# Shaping a minibinder against a nucleoside diphosphate kinase-like protein

Our target is a nucleoside diphosphate kinase-like domain-containing protein from Bacteria candidate phyla.

Target sequence: MYKERTDLTYSYIKAENGMENAEEILRRLQEAGFKIIGQKLFRYTETTAKDLYGEHEGKHFYERLMTFTCSADVIALVLQKDNAVEAWRDFIGDTKKPAEGTIRYLFQIPNDGEKNVVHGTDKPERVREEALTPFPELAYLWE

Starting binder sequence: QNRPPTEAERLELEREQSRLTLEAVKLKKQLDRARAAGDPAAAEIRAEFERVEEQNREVQRRINQ

Every structure here, and every gain, loss or tie in binding, is a computational estimate rather than a measurement.

## The middle of the binder's first helix

We begin with L to K at position 22, and the binder ends up with about the same predicted binding. The leucine rests against A22, E23 and L26 on a target helix. The lysine keeps only E23, forming a salt bridge to it, and the pose shifts. Perhaps the charge pair makes up for the lost packing. The starting design remains the running best.

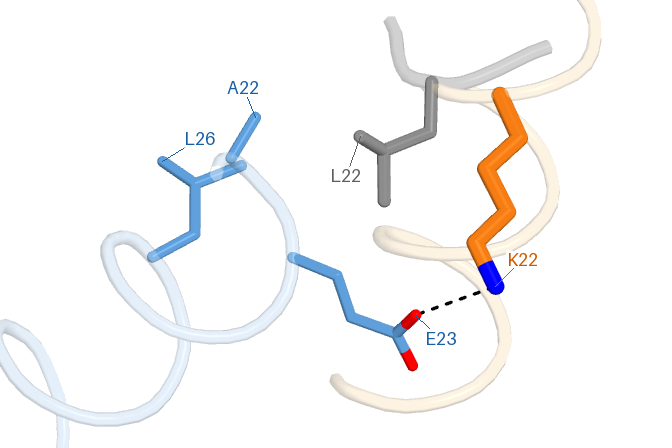
L to K at position 22, with the old side chain gray, the new one orange, and target A22, E23 and L26 blue. In every panel, a dashed line is a polar contact in that particular model; the text counts only contacts that most of the models share.

Next, A to K at position 24, versus the running best: predicted far worse. The alanine only grazes target L41. The lysine finds no lasting partner, and the binder adopts a different pose, which suggests that the original arrangement cannot accommodate a long, charged side chain here.

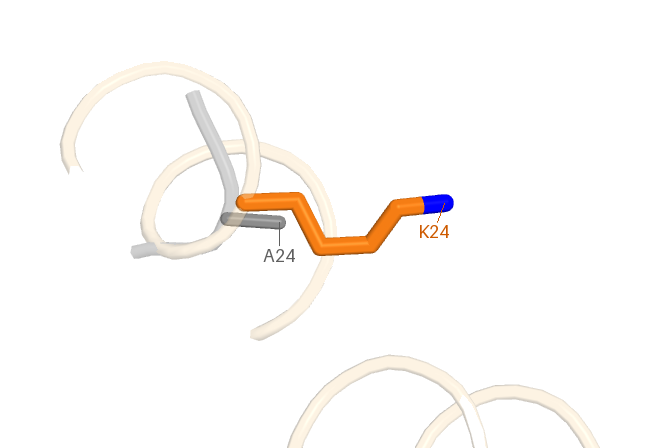
A to K at position 24, with the old binder laid onto the new pose and no target residue near enough to draw.

In the design with L to F at position 22, the modelled interaction weakens. The ring keeps the leucine's partners and also reaches target I75, but binder V25 loses I75, and binder E14 loses its packing against target K35 and I36. A rigid ring may displace its neighbours, so we keep leucine.

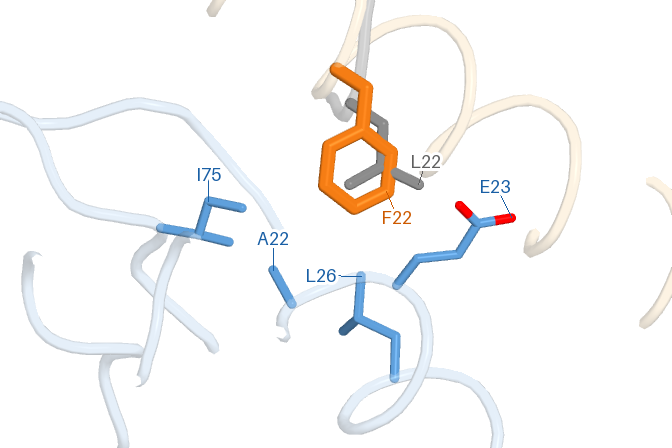
L to F at position 22, beside target A22, E23, L26 and I75.

## Where both helices meet the target's strand

As for Q to R at position 17, Q to L at position 60 and I to V at position 63, the binder ends up far worse in predicted binding. Both glutamines hydrogen-bond to the target's backbone, Q17 at Q39, and Q60, from the second helix, at I37 and Q39. Arginine still bonds to Q39, but leucine merely lies against target G38, and valine loses a faint contact. Lost backbone bonds are a plausible cause, though we cannot separate the swaps.

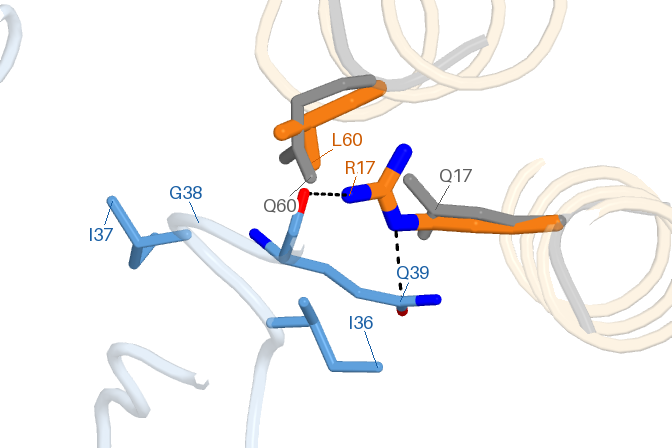
Q to L at position 60 and Q to R at position 17 near target I36 to Q39, with the old binder laid onto the new pose.

Now E to M at position 14, E to I at position 53 and Q to Y at position 60, against the running best: computed to be far worse. These replace E14 and Q60, which both hydrogen-bond to the target strand's backbone, and E53, which skims target L41. No reliable pose emerges, so we cannot say what the new side chains do.

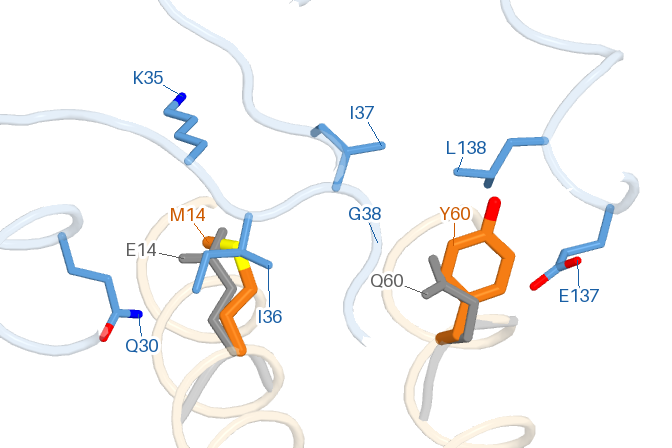
Q to Y at position 60 and E to M at position 14, laid onto the earlier pose near target Q30, I36, I37 and E137.

With N to H at position 64, the predicted interaction strengthens. The asparagine, near the end of the second helix, simply leans on target Y140. Histidine nestles against target I37, L138 and Y140, and hydrogen-bonds to Y140 and the backbone of I37. A ring with polar nitrogens seems well suited to a spot offering both greasy surface and bonding partners. This becomes the running best.

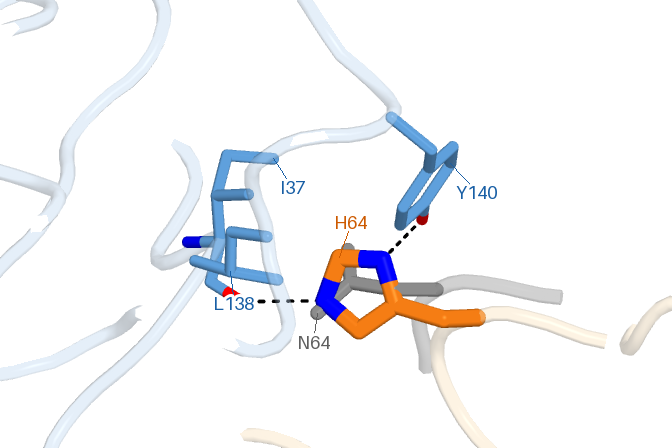
N to H at position 64, among target I37, L138 and Y140.

As for Q to M at position 17, S to T at position 18 and I to Y at position 63, the binder ends up with better predicted binding. Methionine sits more loosely on target Q39 than glutamine does. Threonine keeps the serine's hydrogen bond to Q39 and, being a methyl group larger, also meets target L26. Tyrosine settles against target I37, where isoleucine has no stable contact, and binder N56 gains a bond to the backbone of Q39. The added packing may explain the gain, but no swap gets individual credit. All three join the running best.

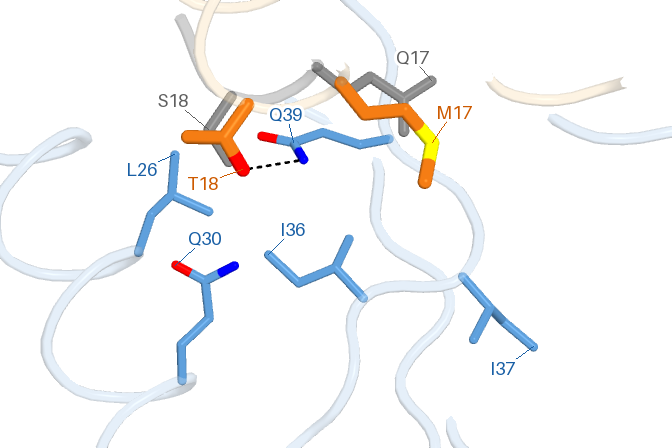
S to T at position 18 and Q to M at position 17, near target L26, Q30, I36, I37 and Q39.

Set T to Y at position 18, T to N at position 21 and Y to V at position 63 against that design, and the prediction is far worse. Residue 18 leaves target L26 and Q39 for Q30. Residue 21 bonds to target Q39 but gives up K40 and I75, and valine falls short of target I37. The pose shifts, perhaps because the surfaces no longer match.

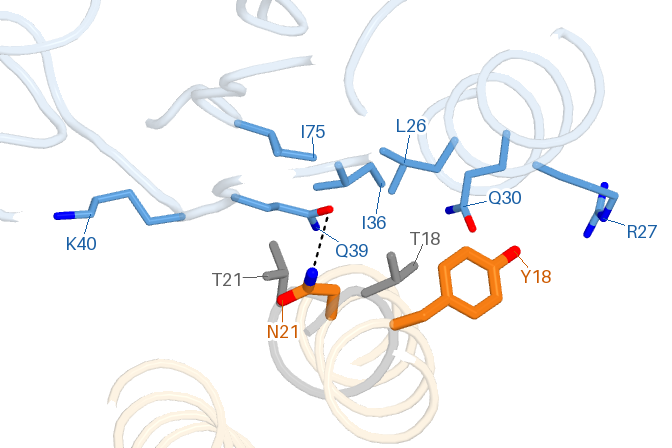
T to N at position 21 and T to Y at position 18, near target L26, Q30, Q39, K40 and I75.

## The binder's two ends

In the design with H to F at position 64, the modelled interaction weakens sharply. Phenylalanine still touches target I37 and L138, but loses Y140 and L141, both of which histidine reaches in the running best. Its ring also cannot make the histidine's hydrogen bonds. Apparently an aromatic shape alone is not enough.

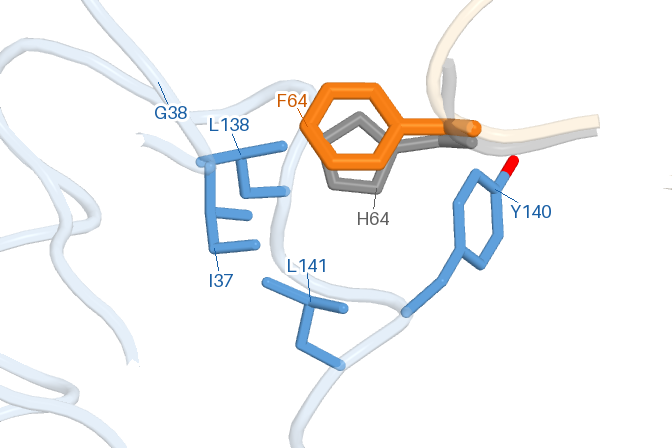
H to F at position 64, with target I37, G38, L138, Y140 and L141.

As for Y to P at position 63, the binder ends up with worse predicted binding. Proline gives up target I37 and only brushes Y140, while binder T18 and L22 both lose target L26. Proline tends to disturb helices, which may add to the cost of removing the ring.

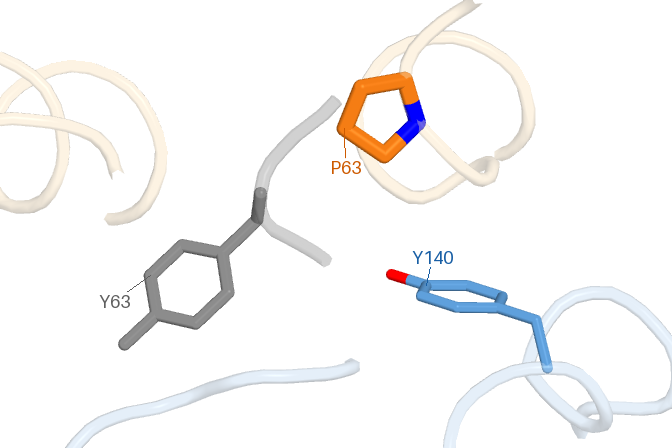
Y to P at position 63 near target Y140, with the old binder laid onto the new pose.

Then Y to M at position 63, versus the running best: predicted far worse. Methionine hardly reaches target I36 and I37, and binder N56, Q60 and H64 lose their hydrogen bonds to target Q39, E137 and Y140, respectively. Tyrosine resting on I37 may therefore steady this whole stretch of helix.

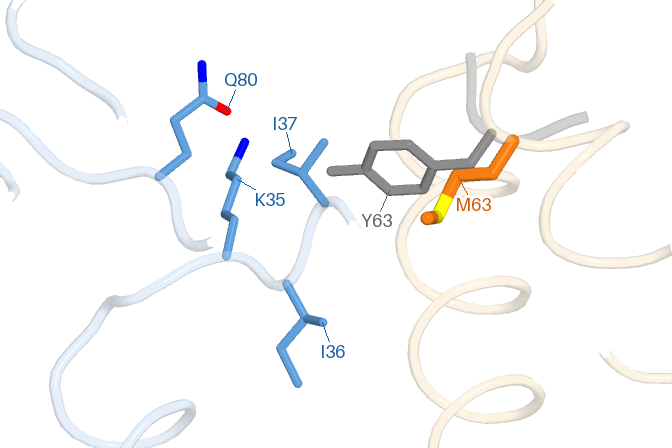
Y to M at position 63, near target K35, I36, I37 and Q80.

With E to S at position 7, early in the first helix, the computed interaction is roughly preserved. The salt bridge to target K35 disappears, and serine makes no lasting contact in its place. Surface charge pairs often contribute little because water competes for them, and that may apply here. The running best keeps E7.

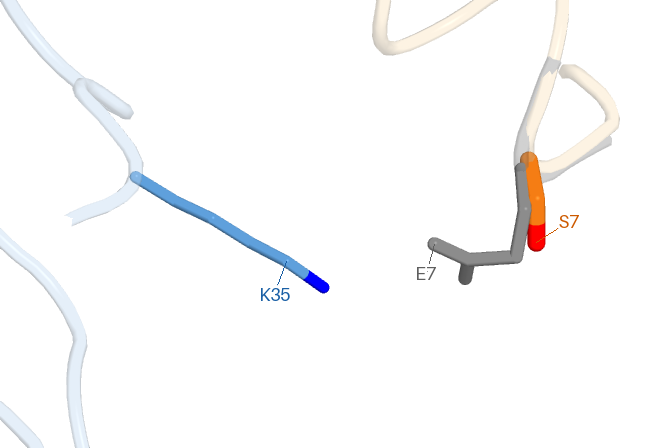
E to S at position 7, beside target K35.

As for P to G at position 40, Q to I at position 60 and Y to L at position 63, the binder ends up with far worse predicted binding. Its residue 40 has no regular target contact either way. Residue 60 trades a hydrogen bond to target E137 for packing against L138, and leucine only skims target I36 and I37. Losing the tyrosine could explain much of this, though the other swaps may contribute.

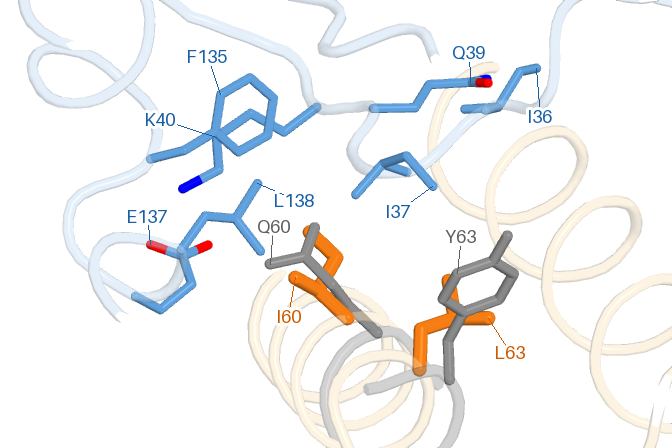
Q to I at position 60 and Y to L at position 63, near target I36, I37, E137 and L138.

Compare H to I at position 64 with the running best, and the prediction is far worse. Isoleucine touches target L138 and Y140, and bonds to Y140 through its own backbone, but loses target I37 and L141. Binder N56 and Q60 lose hydrogen bonds too. As with phenylalanine, a nonpolar side chain seems unable to replace one that both packs and bonds.

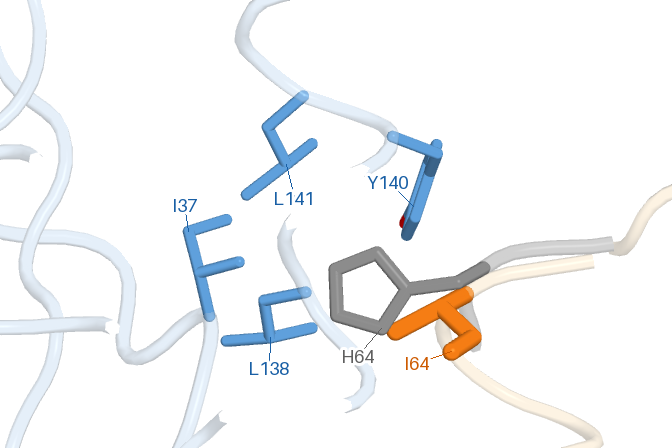
H to I at position 64, among target I37, L138, Y140 and L141.

## Around target L41 and D73

In the design with T to I at position 21, K to Y at position 28 and Y to R at position 63, the predicted interaction is greatly weakened. Isoleucine keeps the threonine's target partners, Q39, K40 and I75. Tyrosine at 28 stays on target L41, but replaces the salt bridge to target D73 with packing and a bond to its backbone. Arginine makes only glancing contact around target I37. The lost charge pair and the lost ring are both suspects.

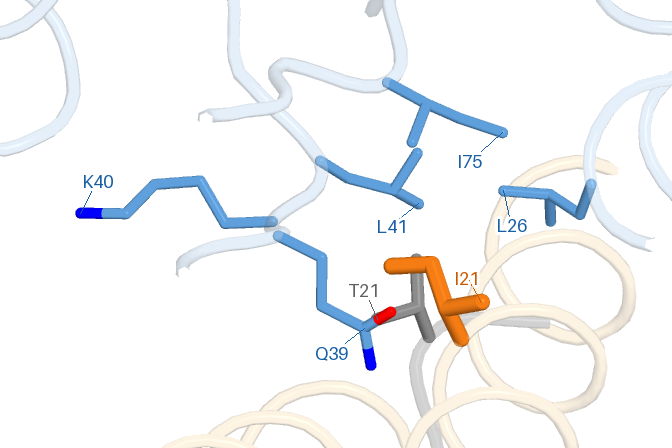
T to I at position 21, with target L26, Q39, K40, L41 and I75.

As for M to I at position 17, A to L at position 24 and K to R at position 28, the binder ends up far worse in computed binding. Isoleucine sits against target Q39, and leucine, like alanine, scarcely meets target L41. Arginine keeps the salt bridge to target D73 but leaves L41. Binder N56 and Q60 lose their existing hydrogen bonds while others form, so the contacts point to no single cause.

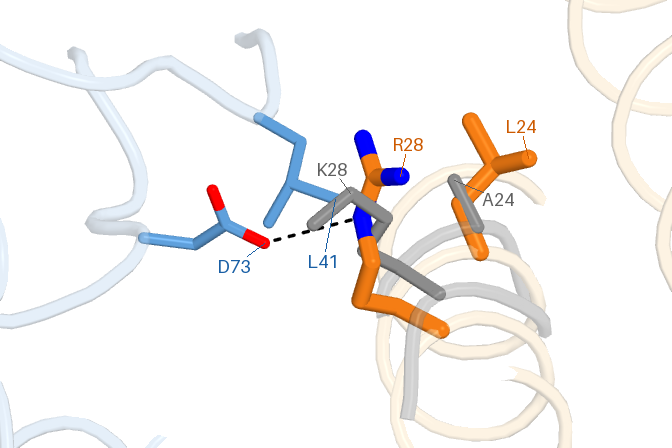
K to R at position 28 and A to L at position 24, beside target L41 and D73.

Next, F to L at position 49, on the second helix, versus the running best: predicted about equal. Leucine has less contact with target L41 than the ring does, but binder A24 now rests against L41 and may compensate. We stay with F49.

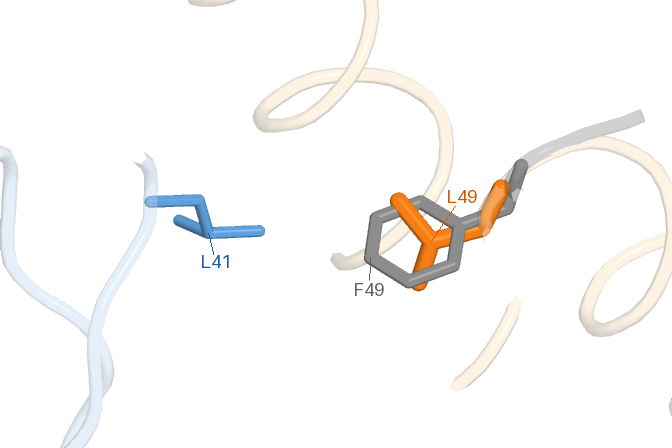
F to L at position 49, beside target L41.

## Around target K35

With E to D at position 7, the modelled interaction is essentially preserved. Aspartate keeps the charge but is shorter, and the salt bridge to target K35 is lost. As with serine, that bridge looks dispensable. The running best is unchanged.

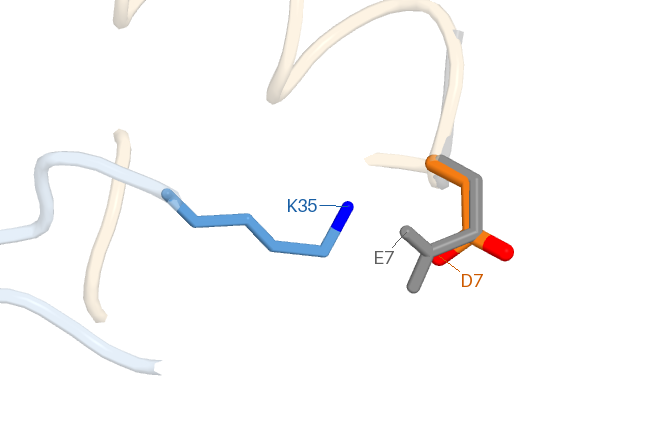
E to D at position 7, beside target K35.

As for E to M at position 14, the binder ends up with far worse predicted binding. Methionine lies against target K35 and I36 just as glutamate does, but lacks its hydrogen bonds to target Q30 and the backbone of I36. Binder N56 also loses its bond to target Q39. Since the packing survives, the carboxylate's hydrogen bonds are probably what matters.

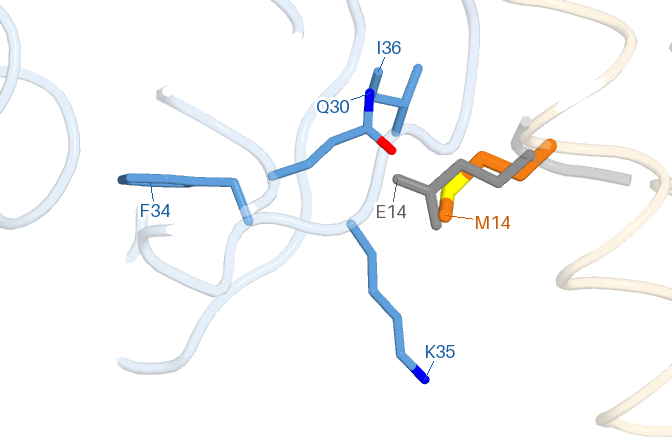
E to M at position 14, with target Q30, F34, K35 and I36.

## The whole interface

The best design overall carries N to H at position 64, Q to M at position 17, S to T at position 18 and I to Y at position 63. It is predicted to bind far better than the start.

Its sequence: QNRPPTEAERLELEREMTRLTLEAVKLKKQLDRARAAGDPAAAEIRAEFERVEEQNREVQRRYHQ

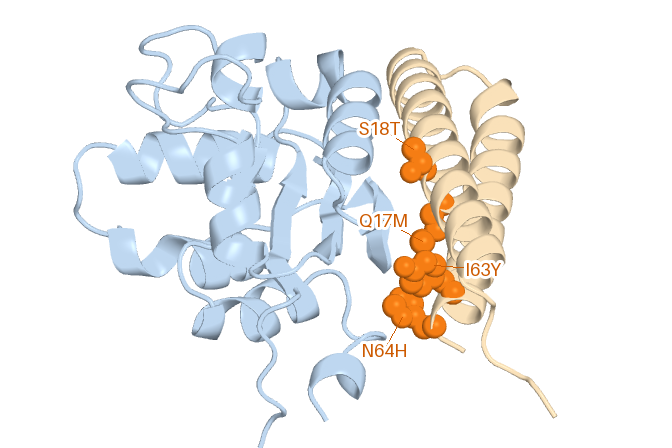
The final complex, with the target pale blue, the binder pale orange, and side chains that differ from the start as orange spheres.

So what does this target want? The predictions favor a binder that covers the target strand from K35 to L41 while hydrogen-bonding to its backbone. The clearest preferences are glutamate at binder position 14, bonding to target Q30 and I36; tyrosine at 63, lying on target I37; and histidine at 64, both packing and bonding at target I37 and Y140.

They also favor a small residue at binder position 24, and leucine or lysine over phenylalanine at 22. Threonines at 18 and 21, lysine at 28 and glutamine at 60 are reasonable to keep, though that evidence comes only from combined swaps. Positions 7 and 49 tolerate the changes tried.

What the predictions discourage is lysine at 24, giving up the ring at 63, and putting nonpolar side chains at 14 or 64, even when they keep some or all of the packing.